The target surface covered by this binder is a stretch of helices and neighbouring loops on a YpoC family protein from Alkalicoccobacillus gibsonii, where nonpolar side chains lie among charged ones. Nothing here has been tested in a laboratory: all structures and outcomes are computed.

Target sequence: MNICDQAHAWSRDVYLPQLFTRWYELDHVLSIYHEEEDKAKVASVTPEYTALLLEALFWINHQLVPTLIHIEDNIKELTYTPPNSRERIEFVLLAPHRYRSFVQMKSFMEELEKLYARVKILEAKSTN

The starting design is a helical minibinder of 83 residues: MSELEKLLKQRKMVYGVIKLLILLFTAESPEEKKERLKALAEYAKSGGDLSPLLEILKEFAKKNPRYKDEYEAIKKIVKKVKQ

The two are predicted to dock like this:
């Protein structure tokens, strides 16, 4: 039994689809709150929205998010990342509640879904 | 520890730090900022961990001087709680 870390393939592939589903539910309501310029509701939803994004990035790589301290160093070590992930995540974390950060996170998650699909194919070929 | 427990622990850590950032950065006035800093001080006195927030603010302040005041304020709180 492999117990090296929590990054079992079944663990990622069981939870990531659920994670994406929840994130898109939040994306729908957060889009409305930003359009309404309802700062309190934006602030109430943004933490989970951002946390799920970071979790998805690391989980695609079979990892938990280890820390937010110097997260750019941990992102640097990931095998599978969207373009400019370090800079984009840093931009988001400077002001997660801003509309520009919301737009960035939305784009980033769409890229993560495509990357996840590709990673699953790549890993299936490697086990053969 | 079960995979669910690991996920919940990760979620609490990430979610908690982002909430602290938002609490600090959404203050719209000096008076509101002061109230948010007071709340963060009480959180720290109750055993809350502000170290991740402090380190992130340190990095932000290096790149943008506008975050220097927030960094110094949180640094002061963390130092006082350790005494």
């Amino acid at each position: 039994m492999n117990i090296c870390d929590q990054a079992h393939a079944w663990s990622r592939d069981v939870y990531l689809p659920q994670l994406f589903t929840r994130w898109y539910e939040l994306d729908h309501v957060l889009s409305i709150y930003h359009e309404e310029e309802d700062k309190a509701k934006v602030a109430s939803v943004t933490p989970e929205y951002t946390a799920l994004l970071l979790e998805a990035l690391f989980w695609i790589n079979h990892q938990l998010v280890p820390t937010l301290i110097h997260i750019e160093d941990n992102i640097k070590e990931l095998t599978y990342t969207p373009p400019n992930s370090r800079e984009r995540i840093e931009f988001v974390l400077l002001a997660p509640h801003r509309y520009r950060s919301f737009v960035q996170m939305k784009s980033f998650m769409e890229e993560l879904e495509k990357l996840y699909a590709r990673v699953k194919i790549l890993e299936a070929k490697s086990t053969n | 520890m079960s995979e669910l427990e690991k996920l919940l622990k990760q979620r609490k850590m990430v979610y908690g730090v982002i909430k602290l950032l938002i609490l600090l950065f959404t203050a719209e006035s000096p008076e509101e900022k002061k109230e948010r800093l007071k709340a963060l001080a009480e959180y720290a006195k109750s055993g809350g961990d502000l170290s991740p927030l402090l380190e992130i603010l340190k990095e932000f302040a290096k790149k943008n001087p506008r975050y220097k005041d927030e960094y110094e304020a949180i640094k002061k709180i963390v130092k006082k709680v350790k005494q």

The binder's first helix runs across the target's P47, A51 and E55 and the loop from L64 to L68. Its third helix meets the target's I69, H70, E90, L93 and L94. Each round makes substitutions in the running best, initially the starting design.

Q: With M13V+E28A, would the binder be predicted to hold the target more firmly?

A: No, far less firmly. Binder M13, in the first helix, packs against target V65 and T67, while E28, in a binder loop, forms a salt bridge with target K39. Valine shortens the reach of one and alanine removes the charge of the other. The variant has no reliable modelled placement, and the two effects cannot be separated.

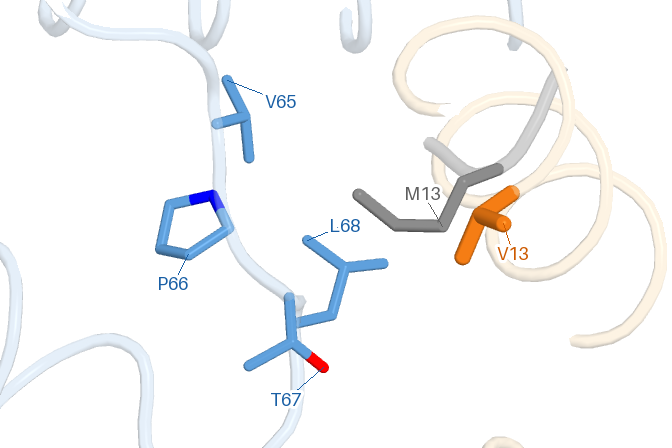
M13V beside target V65, P66, T67 and L68, with the old side chain gray, the new one orange and target residues blue. Throughout, dashed lines are the polar contacts of just the one model drawn; the text follows the consensus of the predictions, so the two can differ.

Q: Is the Y15F variant predicted to be a stronger or weaker binder than the running best?

A: Neither, it is about on par. On the binder's first helix, tyrosine and phenylalanine both rest against target P47 and E48, suggesting that the hydroxyl adds little to the ring. The running best keeps tyrosine.

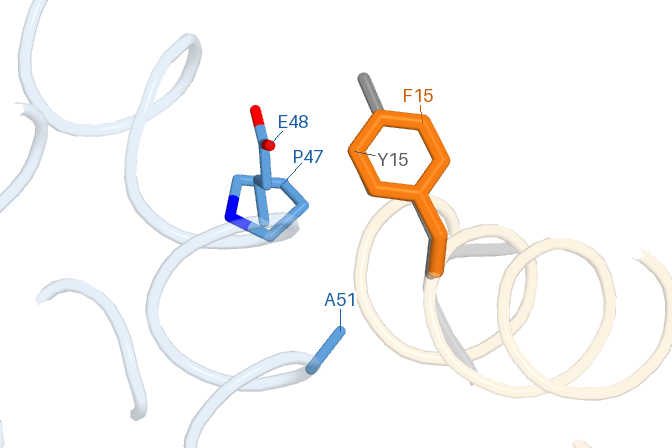
Y15F beside target P47, E48 and A51.

Q: True or false: I18V+L21F would outperform the running best in predicted binding.

A: False, it would fall far short. In the first helix, binder I18 nestles among target P47, T50, A51 and L68, and binder L21 grazes target L93. The variant cannot be placed with confidence. Valine might leave a gap, or phenylalanine might crowd its neighbours, but this round cannot tell which.

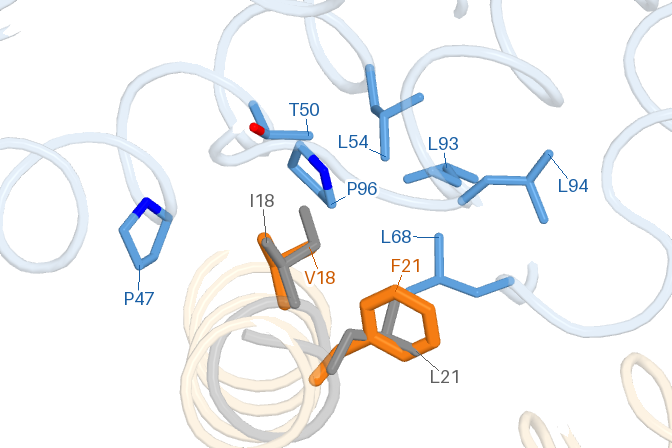
I18V+L21F near target P47, T50, L54, L68, L93, L94 and P96.

Q: Would F25L give the binder a firmer predicted hold?

A: Yes, a firmer one. Binder F25, late in the first helix, leans on target L94, whereas leucine only brushes target L93, L94 and H97. Lighter contact does not explain a gain, though a smaller side chain may let the surrounding helices settle more comfortably. F25L is carried forward.

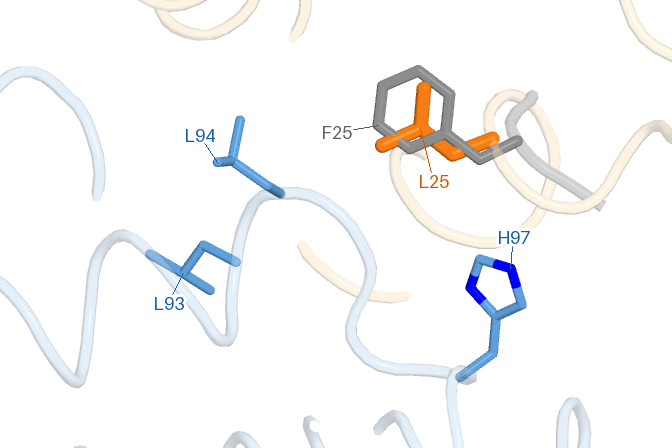
F25L near target L93, L94 and H97.

Q: Is R11H expected to bind more strongly or more weakly than the running best?

A: More strongly. Binder R11, in the first helix, lies against target E55 and forms a salt bridge with it. Histidine keeps the packing and makes a hydrogen bond instead, while binder L4 gains contact with target Y15. A compact hydrogen-bonding ring may suit this spot better than a long, flexible cation. R11H joins F25L in the running best.

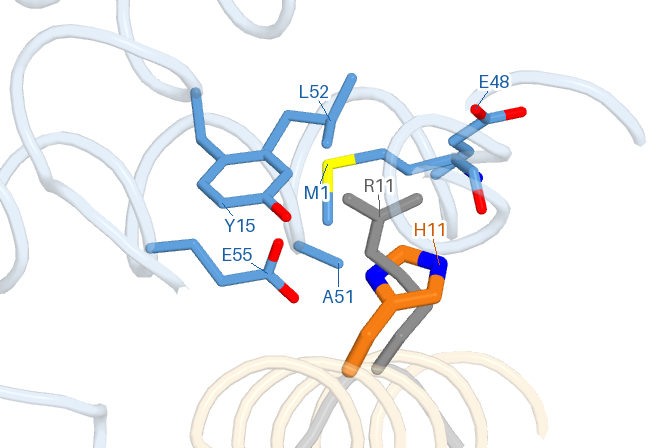
R11H near target Y15, E48, A51, L52 and E55.

Q: True or false: E59Q would beat the running best in modelled binding.

A: False, it would underperform. Binder E59, in the third helix, packs against target H70. Glutamine does too, adding hydrogen bonds to the backbone of H70 and to target E72. These contacts do not account for the decline, although the lost negative charge may matter.

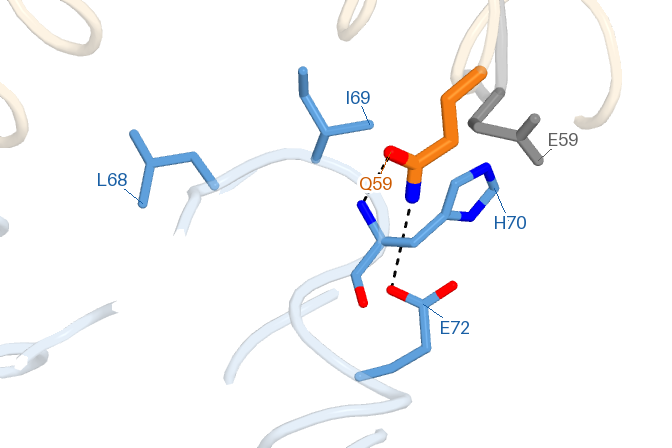
E59Q beside target L68, I69, H70 and E72.

Q: With L8I, would the binder be expected to grip more firmly?

A: No, about as firmly as before. Neither side chain at this first-helix position touches the target consistently, which probably explains the tolerance. Binder L4 leaves target Y15, and binder R66 approaches the similarly charged target R98, with no evident net effect. Leucine stays.

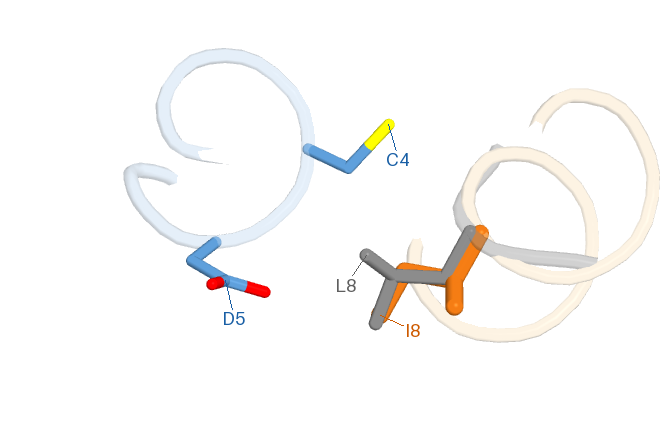
L8I with target C4 and D5.

Q: Is E3M+L21V a stronger or weaker predicted binder than the running best?

A: Much weaker. Near the start of the first helix, binder E3 touches target W10, while methionine touches target W59 instead. Binder L21, which now packs against target P96, becomes a valine that merely skims P96 and L93. Binder K6 gains contact with target L64, but binder L4 loses target Y15 and binder Q10 loses a hydrogen bond to target W59. This round alone cannot assign the loss to either substitution.

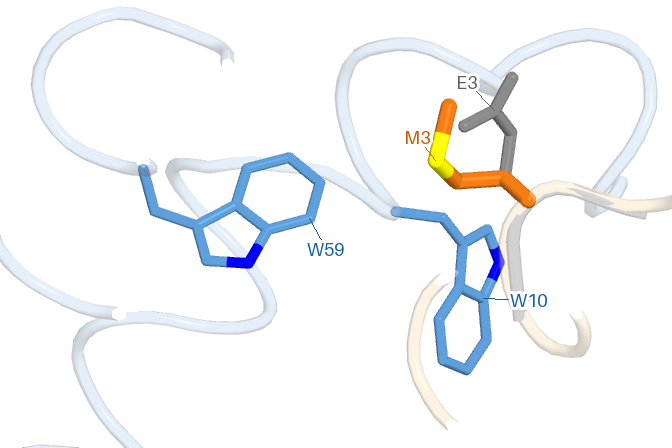
E3M beside target W10 and W59.

Q: True or false: F60M would be predicted to outperform the running best.

A: False, it would do worse. Binder F60, in the third helix, covers target L93 and L94, but methionine makes no lasting contact. Binder L4, Q10 and E28 also lose interactions. A broad, rigid ring probably fits these leucines better than a flexible chain does.

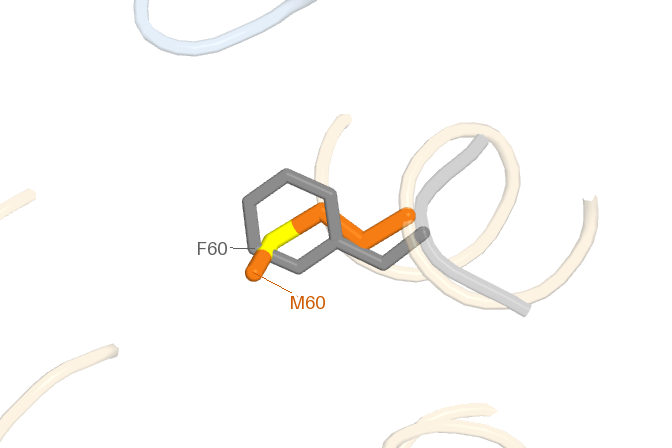
F60M, with the old binder overlaid on the new pose and no target residue near enough to draw.

Q: Would K63P tighten the binder's computed hold?

A: No, it would loosen it greatly. Binder K63, in the third helix, forms a salt bridge with target E90, while proline has no steady partner. Proline also lacks the backbone hydrogen that a helix uses, so both lost charge and distorted shape could contribute.

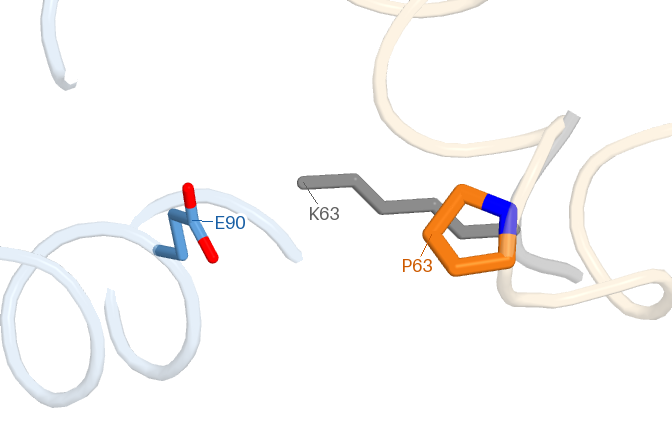
K63P near target E90.

Q: Is M13T predicted to bind more strongly or more weakly than the running best?

A: Far more weakly. Threonine fails to maintain binder M13's packing against target V65 and T67, and binder Q10 loses its hydrogen bond to target W59. Like the valine tried earlier, threonine is short and branches near the backbone, so methionine's long nonpolar reach seems important.

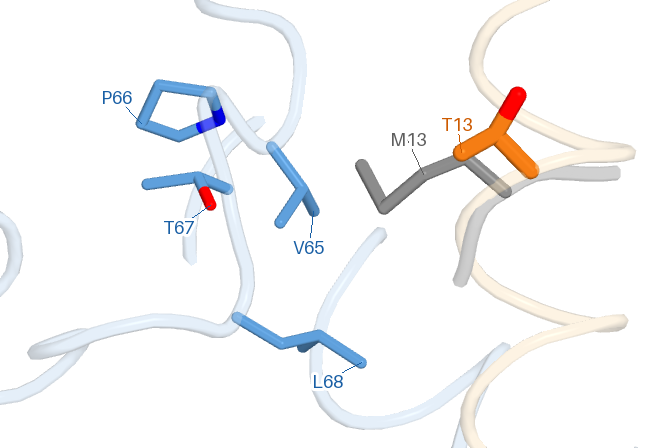
M13T beside target V65, P66, T67 and L68.

Q: True or false: L7P would surpass the running best in predicted binding.

A: False, it would fall behind. Binder L7 sits against target W10, Y15 and W59, and proline retains only W59. Binder L4, Q10 and M13 lose interactions too. Proline probably covers this aromatic patch poorly and disturbs the first helix.

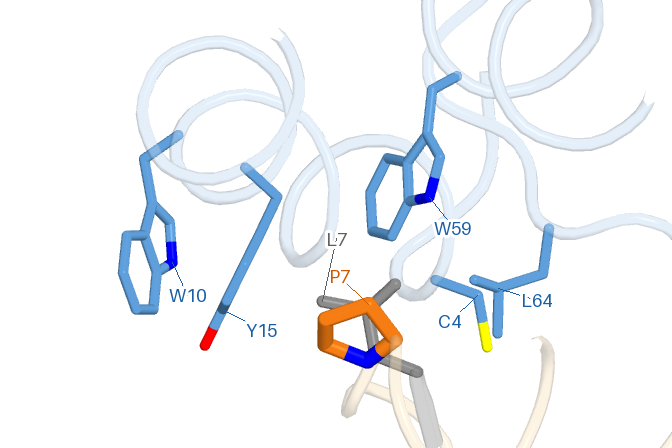
L7P near target W10, Y15, W59 and L64.

Q: With L21V alone, would the binder be predicted to hold on more firmly?

A: No, much less firmly. Binder L21 rests against target P96, but with valine no trustworthy arrangement of the complex emerges. Valine may be too short, or less suited to a helix. This substitution could by itself account for the decline with E3M+L21V.

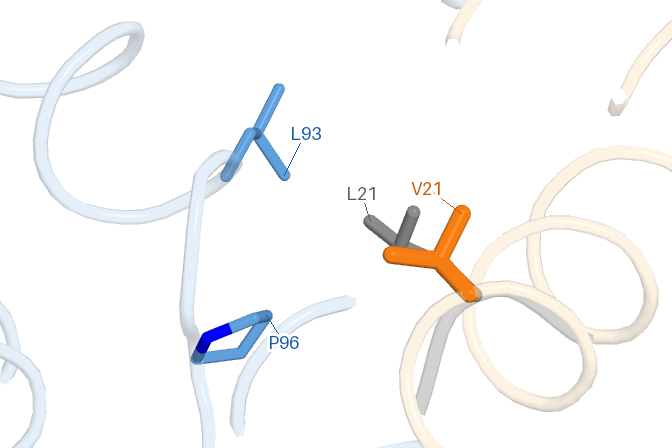
L21V near target L93 and P96.

Q: Is L21F alone a stronger or weaker modelled binder than the running best?

A: Much weaker. Phenylalanine keeps target P96 and adds target L94, and binder K63 gains a salt bridge to target E72. However, binder L4 loses target Y15, binder M13 loses target T67, and binder Q10 loses its bond to target W59. With smaller and larger side chains both faring badly, position 21 appears to need leucine's particular shape. The earlier I18V+L21F result therefore says little about I18V.

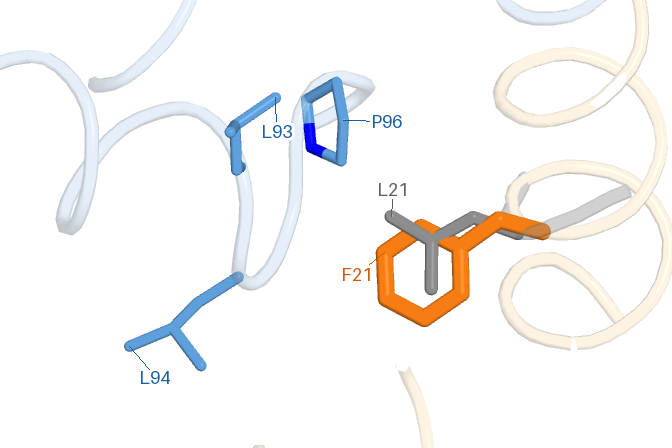
L21F near target L93, L94 and P96.

Q: True or false: I56W would outdo the running best in computed binding.

A: False, it would trail by a wide margin. Binder I56, in the third helix, packs against target L68, and tryptophan also reaches target L93. Binder L25 and N64 gain packing on target H97 and L94 respectively, but binder V14 loses target L68. The bulky ring may push the first helix out of position.

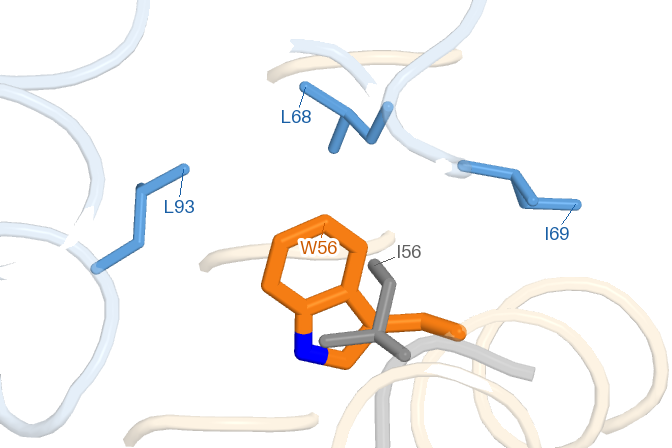
I56W beside target L68, I69 and L93.

Q: Would K19D+I22T give the binder a firmer predicted hold?

A: Yes, it would. In the first helix, aspartate touches target P47 just as lysine does. Threonine keeps isoleucine's contacts with target A43 and P47 but gives up T46 and P96, and binder R66 comes close to target R98. These contacts offer no clear explanation, and neither substitution can be credited separately. Both are carried forward.

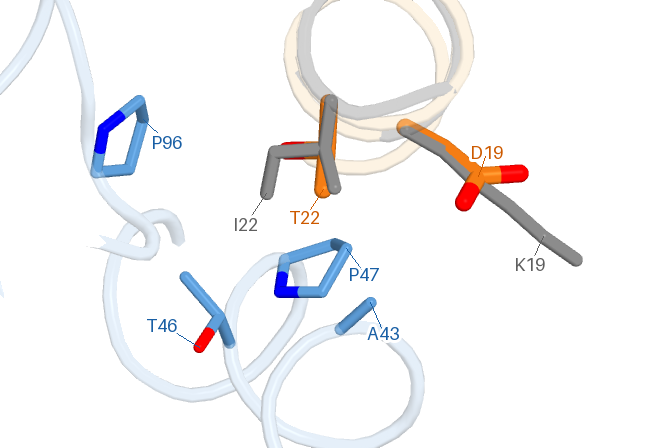
K19D+I22T near target A43, T46, P47 and P96.

The best design overall carries R11H+K19D+I22T+F25L. It is predicted to bind far better than the starting design, with a confidently modelled interface.

Final sequence: MSELEKLLKQHKMVYGVIDLLTLLLTAESPEEKKERLKALAEYAKSGGDLSPLLEILKEFAKKNPRYKDEYEAIKKIVKKVKQ

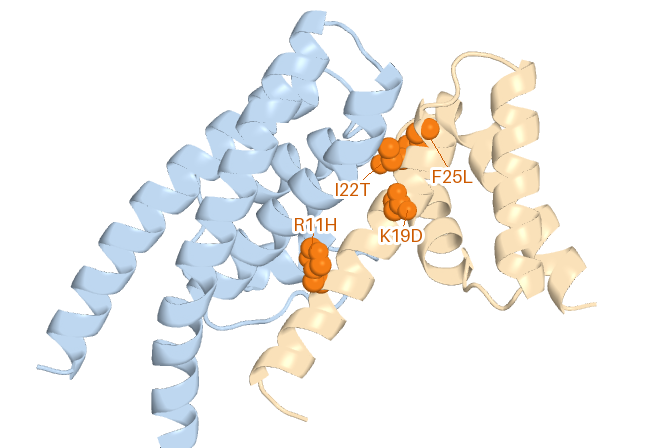
The final complex, with the target pale blue, the binder pale orange and side chains that differ from the start as orange spheres.

For this target, the predictions favor a first helix with well-fitted nonpolar side chains: binder L7 against the target's aromatic patch, the long M13 against target V65 and T67, and leucine at 21, although its direct contact is not steady in the final model. Binder V14, V17 and I18 surround target L68, though none is tested alone. Binder position 15 accepts tyrosine or phenylalanine over target P47. The predictions also prefer histidine at 11 facing target E55, leucine over phenylalanine at 25, and aspartate at 19 together with threonine at 22.

On the third helix, they favor the moderately sized I56 against target L68, E59 beside target H70, the aromatic F60 over target L93 and L94, and the positive K63 near target E90. They argue against proline at binder positions 7 and 63, a short side chain at 13, valine or phenylalanine at 21, and tryptophan at 56. Extra contacts alone do not make a better predicted binder here, and preserving the fit of both helices appears to matter more.